The target was a YbaK/aminoacyl-tRNA synthetase-associated domain-containing protein from Bifidobacteriaceae.

Target sequence: MTLEILDWHDGDLLAKPVFDKLNALVAAGVPESKILGVTINTDEESDTDLWCPKYGIPFEITGNVVVVHTHKTRKAPPEFASAFVTADTRADLNGVVKHTLEVSKVSFAPIDAAVEATGMESGGMSPIGLPDGWPLLVDQHILSIPKLYLGSGIRPSKLVVDGSIFADIPGVQCVSALGRPRA

Its binding site consisted mostly of loops, with acidic side chains flanking a small hydrophobic patch. A 65-residue minibinder met this surface mainly through its first two helices.

Starting binder sequence: MLEGLSERNRRGIEFYIAVARRLRSKGNLKMFREVVEMLYEAFRKKEMSDEDIDEVLSAVGVKRR

This is the structural model for those sequences.
Amino acid sequence: MTLEILDWHDGDLLAKPVFDKLNALVAAGVPESKILGVTINTDEESDTDLWCPKYGIPFEITGNVVVVHTHKTRKAPPEFASAFVTADTRADLNGVVKHTLEVSKVSFAPIDAAVEATGMESGGMSPIGLPDGWPLLVDQHILSIPKLYLGSGIRPSKLVVDGSIFADIPGVQCVSALGRPRA
Amino acid sequence: MLEGLSERNRRGIEFYIAVARRLRSKGNLKMFREVVEMLYEAFRKKEMSDEDIDEVLSAVGVKRR
């Protein structure tokens, strides 16, 4: 089974917020060459732990985004943020994320809250097209991956980009050692 | 149409139908056949009725195997 990269411009292969963000980035001058396209997969194998072995793609060139709640103080209401790391790692929430965002607490956002807030499917979350104003931390290593597979916002497809695109997205913080080795 | 499926499963099947139709219209028959295989996997895993399976296959223009 081969992963053919398909044209993304028709819009039916991506969640609407992802598609709209990609178009906005292109309109703002981001090179289209950084958006390679979209691959199709079975719905049950959207999780990277299943997807990568099935399609023969290394975890090191696949990205996972985690959506979190942060609290500036112990009693503050939660605010959304996100961290994007390679699938062979996991985001260091209690270390790097907490200290970079200067917050007192970080926890996984409830799945239903993340789905509602993003307009994206669980198991298909994308770092591209998240709501404006949400901090997005990206592992610095991501920028050096010329062919990176990541969430499309839906389960049956993956977006494929040059990882350097994250340097072109306004408000992204690129952070060294955001991802730590999975146990 | 696809009445035996949850809304989530229906959207998933409709995604594959739309993609298959577009791939065929663009002449990408290799990927068209790959997406048809993904539909067959979904038919089995979602335990779809013969009626729904026939409806989907008709929509993508293929014979039941």
């Amino acid at each position: 089974m081969t992963l053919e990269i398909l044209d993304w411009h028709d819009g039916d292969l991506l969640a609407k917020p992802v598609f709209d963000k990609l178009n906005a980035l292109v309109a703002a001058g981001v090179p289209e060459s950084k958006i390679l396209g979209v691959t199709i997969n079975t719905d049950e194998e959207s999780d990277t732990d299943l997807w990568c072995p099935k399609y023969g793609i290394p975890f090191e060139i696949t990205g996972n985004v985690v959506v979190v709640h942060t609290h500036k103080t112990r009693k503050a209401p939660p605010e959304f943020a996100s961290a994007f790391v390679t699938a062979d790692t996991r985001a260091d929430l209690n270390g790097v994320v907490k200290h970079t965002l200067e917050v007192s607490k970080v926890s996984f956002a409830p799945i239903d809250a993340a789905v509602e807030a993003t307009g994206m499917e669980s198991g298909g979350m994308s770092p591209i097209g998240l709501p404006d104003g949400w901090p997005l931390l990206v592992d610095q290593h991501i920028l050096s991956i010329p062919k990176l597979y990541l969430g499309s916002g839906i389960r049956p497809s993956k977006l494929v980009v040059d990882g350097s695109i994250f340097a072109d997205i306004p408000g992204v913080q690129c952070v060294s050692a955001l991802g730590r080795p999975r146990a | 149409m696809l009445e035996g499926l949850s809304e989530r499963n229906r959207r998933g099947i409709e995604f594959y139908i739309a993609v298959a139709r577009r791939l065929r219209s663009k002449g990408n028959l290799k990927m068209f056949r790959e997406v048809v295989e993904m539909l067959y996997e979904a038919f089995r895993k979602k335990e779809m009725s013969d009626e729904d399976i026939d409806e989907v296959l008709s929509a993508v223009g293929v014979k039941r195997r």

All structures and binding outcomes described here came from computational prediction, and none was measured. Each variant was compared with the parent sequence, meaning the best design up to that point. Mutated positions always refer to the binder.

## Variant 1

The mutation was E to F at position 34, in helix 2, where the glutamate had only grazed target M1 and T2. It was predicted to be severely damaging and was discarded. The phenylalanine packed against target M1, a contact that did not explain the loss, although the ring may have been too bulky beside the target's N terminus.

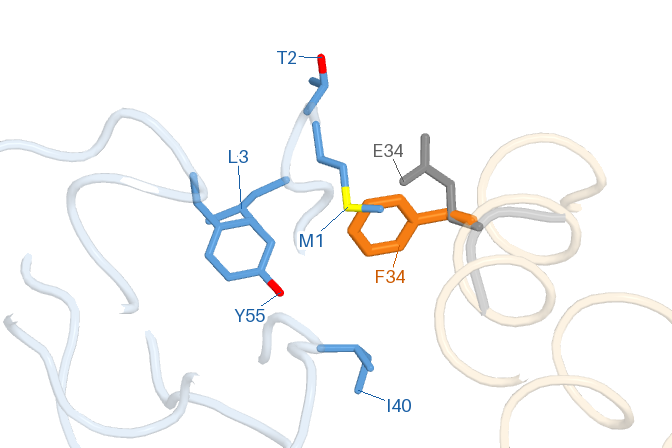
E to F at position 34, with the old side chain gray, the new one orange, and target M1, T2, L3, I40 and Y55 blue. Throughout, dashed lines are the polar contacts of just the one model drawn; the text follows the consensus of the predictions, so the two can differ.

## Variant 2

The same glutamate, in marginal contact with target M1 and T2, was changed from E to V at position 34. This variant was predicted to bind better and became the parent sequence. Valine merely brushed target T2, so the benefit may have come from removing a negative charge near an acidic target without adding bulk.

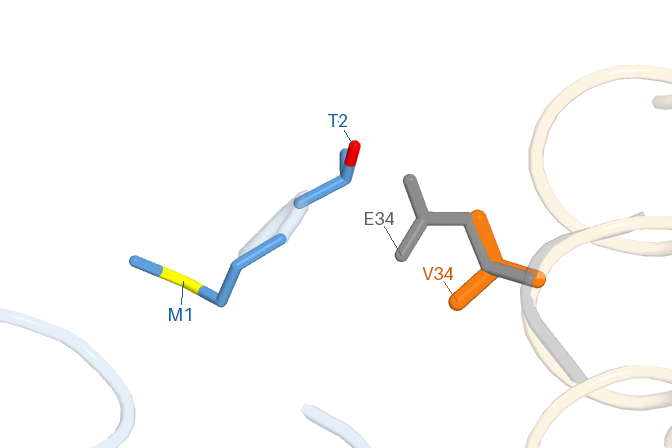
E to V at position 34, beside target M1 and T2.

## Variant 3

In helix 1, R to K at position 22 replaced an arginine that lay against target D10 and formed salt bridges with D10 and D12. The mutation was predicted to be tolerated, but was not adopted. Lysine kept both bridges, suggesting that either positive side chain could serve. Elsewhere, binder R8 lost a bridge to target D43.

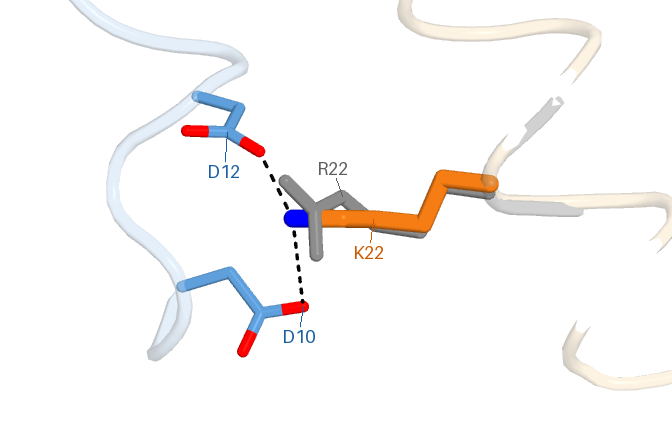
R to K at position 22, with target D10 and D12.

## Variant 4

Two helix 1 mutations were combined: A to M at position 18 and R to K at position 22. The alanine had no stable target contact, while the arginine paired with target D10 and D12. The combination was computed to be favorable, and both mutations were carried forward.

Methionine packed against target D12, lysine preserved the salt bridges, and binder V19 shifted from target L13 to I40. Because the lysine alone had been neutral, the longer reach of methionine probably supplied the gain.

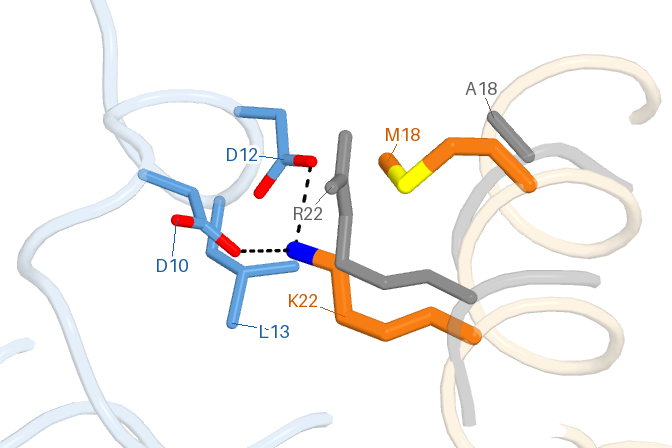
A to M at position 18 and R to K at position 22, near target D10, D12 and L13.

## Variant 5

In the loop between helices 1 and 2, N to I at position 28 replaced a hydrogen-bonding partner of target E4. It was predicted to impair binding, so the parent sequence stood. Isoleucine, whose side chain cannot form hydrogen bonds, made no lasting target contact, which likely accounted for the decline.

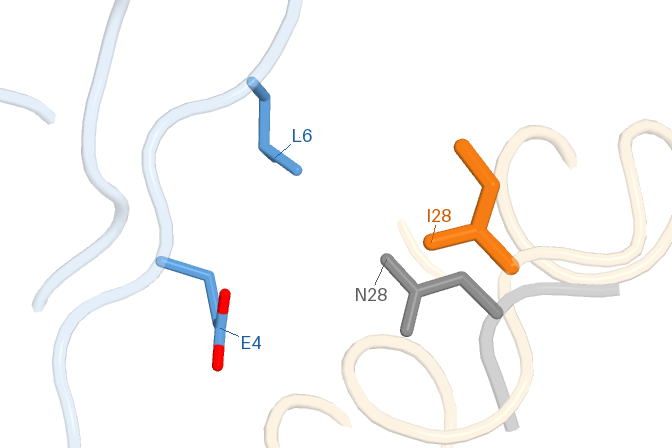
N to I at position 28, with target E4 and L6.

## Variant 6

The mutation D to E at position 50 lengthened a helix 3 residue that had no steady contact with the target. Predicted binding was essentially unchanged, and aspartate was retained. Glutamate did not engage the target either, consistent with a conservative change outside the interface.

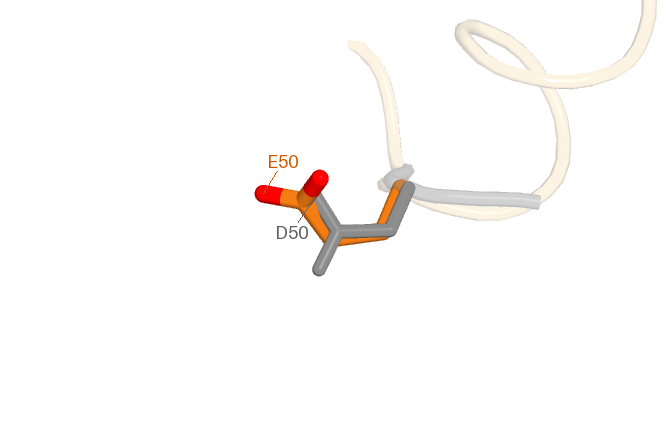
D to E at position 50, with no target residue near enough to draw.

## Variant 7

In helix 1, F to Y at position 15 added a hydroxyl to a ring nestled against target L13, I40, I154 and P156. The variant was predicted to bind far worse and was rejected. It could not be placed reliably on the target, leaving its contacts unknown. Plausibly, the hydrophobic patch offered the hydroxyl neither room nor a hydrogen-bonding partner.

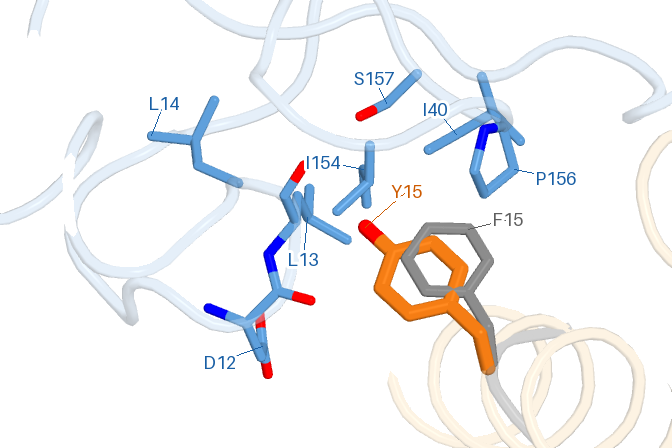
F to Y at position 15, overlaid on the parent's pose among target residues including L13, I40, I154 and P156.

## Variant 8

This variant carried R to I at position 8 and E to R at position 41. In helix 1, the original arginine sat near the like charge of target R155. In helix 2, the glutamate bridged to target K54 but lay close to target E45. The pair was computed to be unfavorable and was dropped.

Isoleucine made no persistent contact. The new arginine packed against target T42 and E44 and bridged to E44 and E45, but approached the target's positive K54. Binder K45 and K46 lost their respective bridges to target E45 and E44, suggesting competition for the same acids. Neither mutation's effect was isolated.

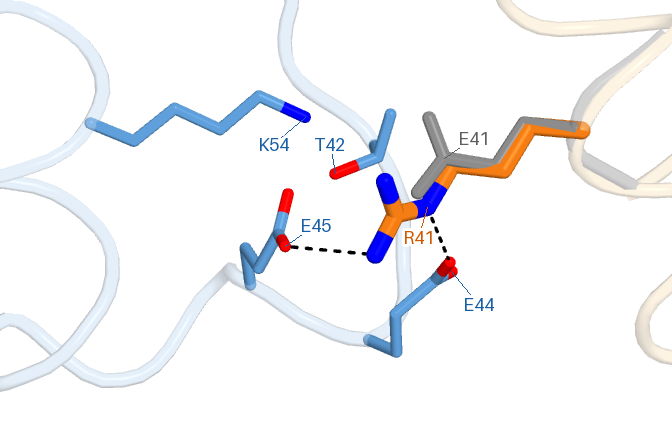
E to R at position 41, with target T42, E44, E45 and K54.

## Variant 9

In helix 2, M to I at position 38 altered a side chain lying across target I40, N41 and T42. The variant was equivalent by the score, and methionine stayed. Isoleucine reached only target T42, implying that the wider contact was dispensable.

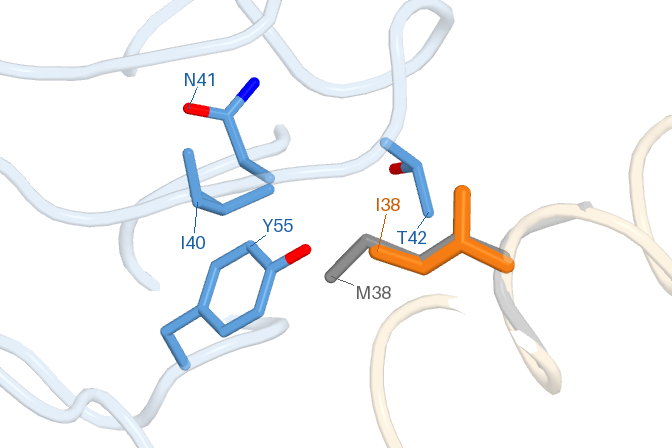
M to I at position 38, near target I40, N41, T42 and Y55.

## Variant 10

The mutation G to A at position 12 added a methyl group at a helix 1 site with no consistent target contact. It was predicted to be advantageous and entered the parent sequence. Alanine rested against target D43. In addition, binder R11 gained a salt bridge to target E121, and binder R8 and K22 packed against target R155 and D12, respectively. The methyl may have filled a small gap while steadying the helix, since alanine favors helices more than glycine does.

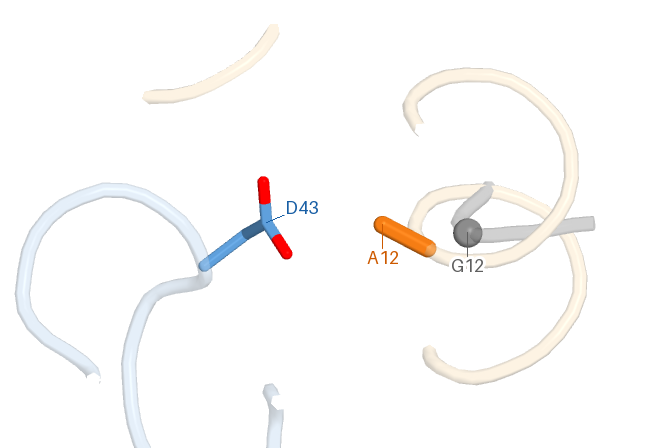
G to A at position 12, beside target D43.

## Variant 11

In helix 1, M to L at position 18 exchanged the side chain resting on target D12. The change was computed to be neutral and was not kept. Leucine made the same contact, so either hydrophobic residue appeared adequate, although binder K22 lost its packing against target D10.

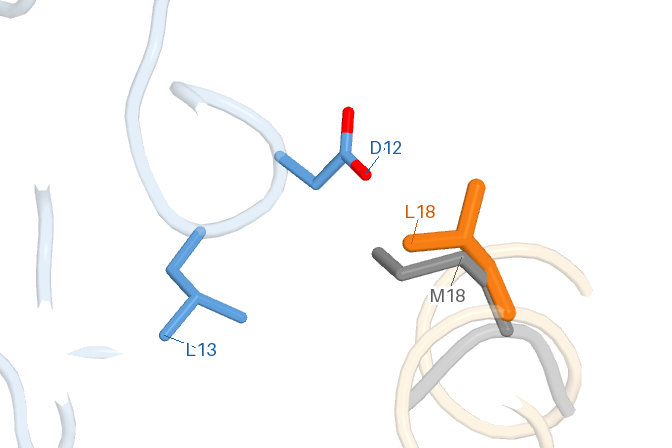
M to L at position 18, with target D12 and L13.

## Variant 12

Two starting residues were restored by A to G at position 12 and V to E at position 34. The alanine had packed against target D43, and the valine had skimmed target T2. This variant was inferior by the score and was set aside.

Glycine lost the contact with target D43, and the other contacts gained alongside alanine also vanished. Glutamate packed against and hydrogen-bonded to target T2. Both reversions probably contributed, as each forward mutation had been favorable alone.

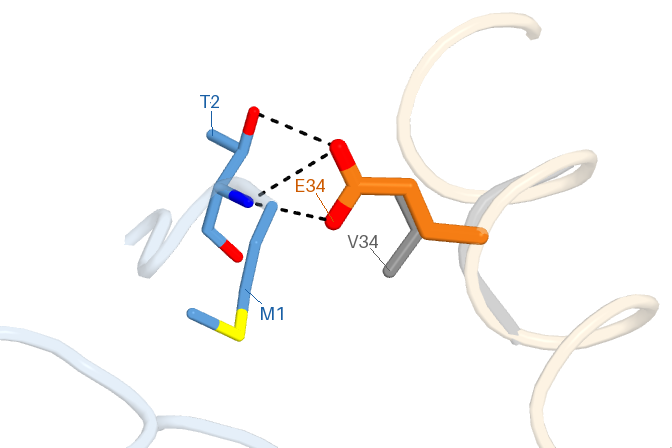
V to E at position 34, beside target M1 and T2.

## Variant 13

Here R to S at position 11, in helix 1, accompanied K to F at position 46, in helix 2. The arginine had bridged to target E121, and the lysine to target D43 and E44. Together the mutations were predicted to impair binding, and neither was retained.

Serine scarcely reached target E121, while phenylalanine lay against target D43. Binder K45 also lost its bridge to target E45, and binder K22 its packing on target D12. Reduced charge pairing was the likely cause, though it could not be assigned to either mutation.

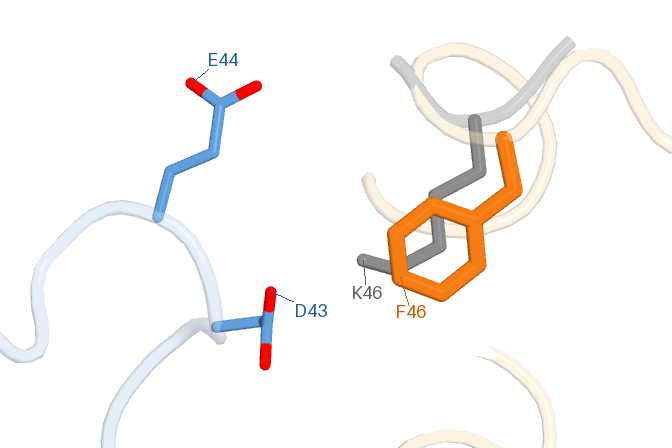
K to F at position 46, with target D43 and E44.

## Variant 14

The mutation V to A at position 19 shortened a helix 1 side chain that packed against target I40. It was predicted to improve binding and was carried forward. Alanine only lightly touched target L13 and I40, but binder V35 in helix 2 now met target I40. The smaller residue may have let the helices settle more closely on the hydrophobic patch.

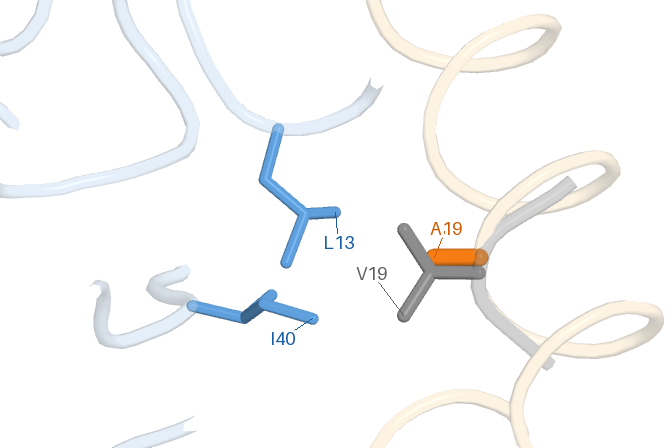
V to A at position 19, near target L13 and I40.

## Variant 15

In helix 2, K to R at position 45 replaced a lysine that packed against target E44, bridged to target E45 and lay near target K54. The mutation was predicted to be tolerated, and the parent sequence was left unchanged. Arginine kept these contacts and added a bridge to target E44, which perhaps mattered little because binder K46 already paired with that acid.

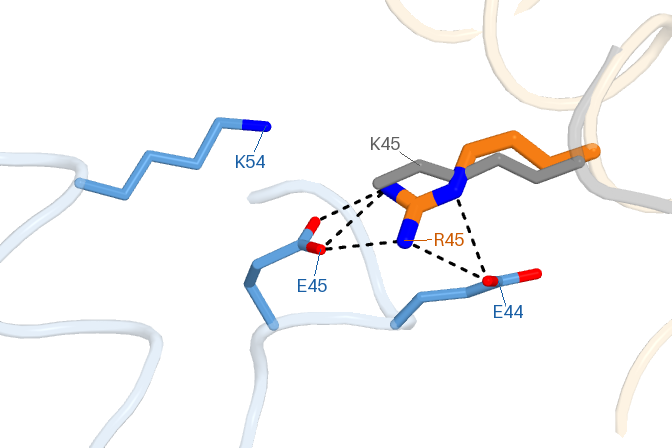
K to R at position 45, with target E44, E45 and K54.

## Final design and target preferences

Variant 14 was the best design and was predicted to bind far better than the start, with a confidently modelled interface. It carried G to A at position 12, A to M at position 18, V to A at position 19, R to K at position 22 and E to V at position 34.

Final binder sequence: MLEGLSERNRRAIEFYIMAARKLRSKGNLKMFRVVVEMLYEAFRKKEMSDEDIDEVLSAVGVKRR

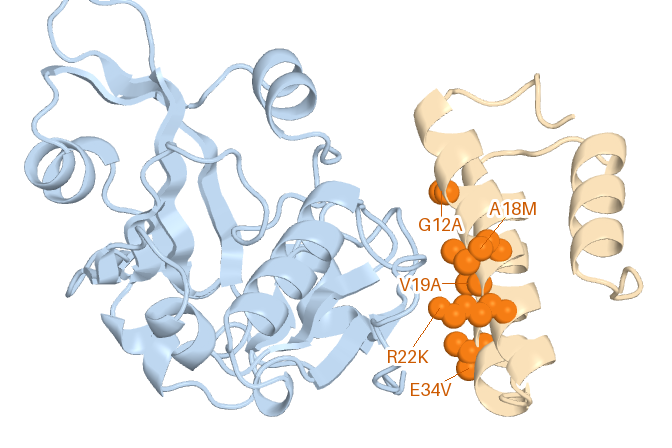
The final complex, with the target pale blue, the binder pale orange, and side chains that differ from the start as orange spheres.

The predictions favored a closely fitted hydrophobic center. Binder F15 covered target L13, I40, I154 and P156, supported by binder V35 and by methionine or isoleucine at position 38. Binder Y16, which was never varied, shared this patch and hydrogen-bonded to target N41 and D43. Nearby, alanine was preferred at positions 12 and 19, methionine or leucine at 18, and valine at 34.

Around this center, the predictions favored partners for the target's acids: lysine or arginine at positions 22 and 45, a hydrogen-bonding asparagine at 28, and positive residues at 11 and 46, which were tested only together. They argued against tyrosine at 15 and phenylalanine at 34 most strongly, and also against isoleucine at 28 and the combination of isoleucine at 8 with arginine at 41.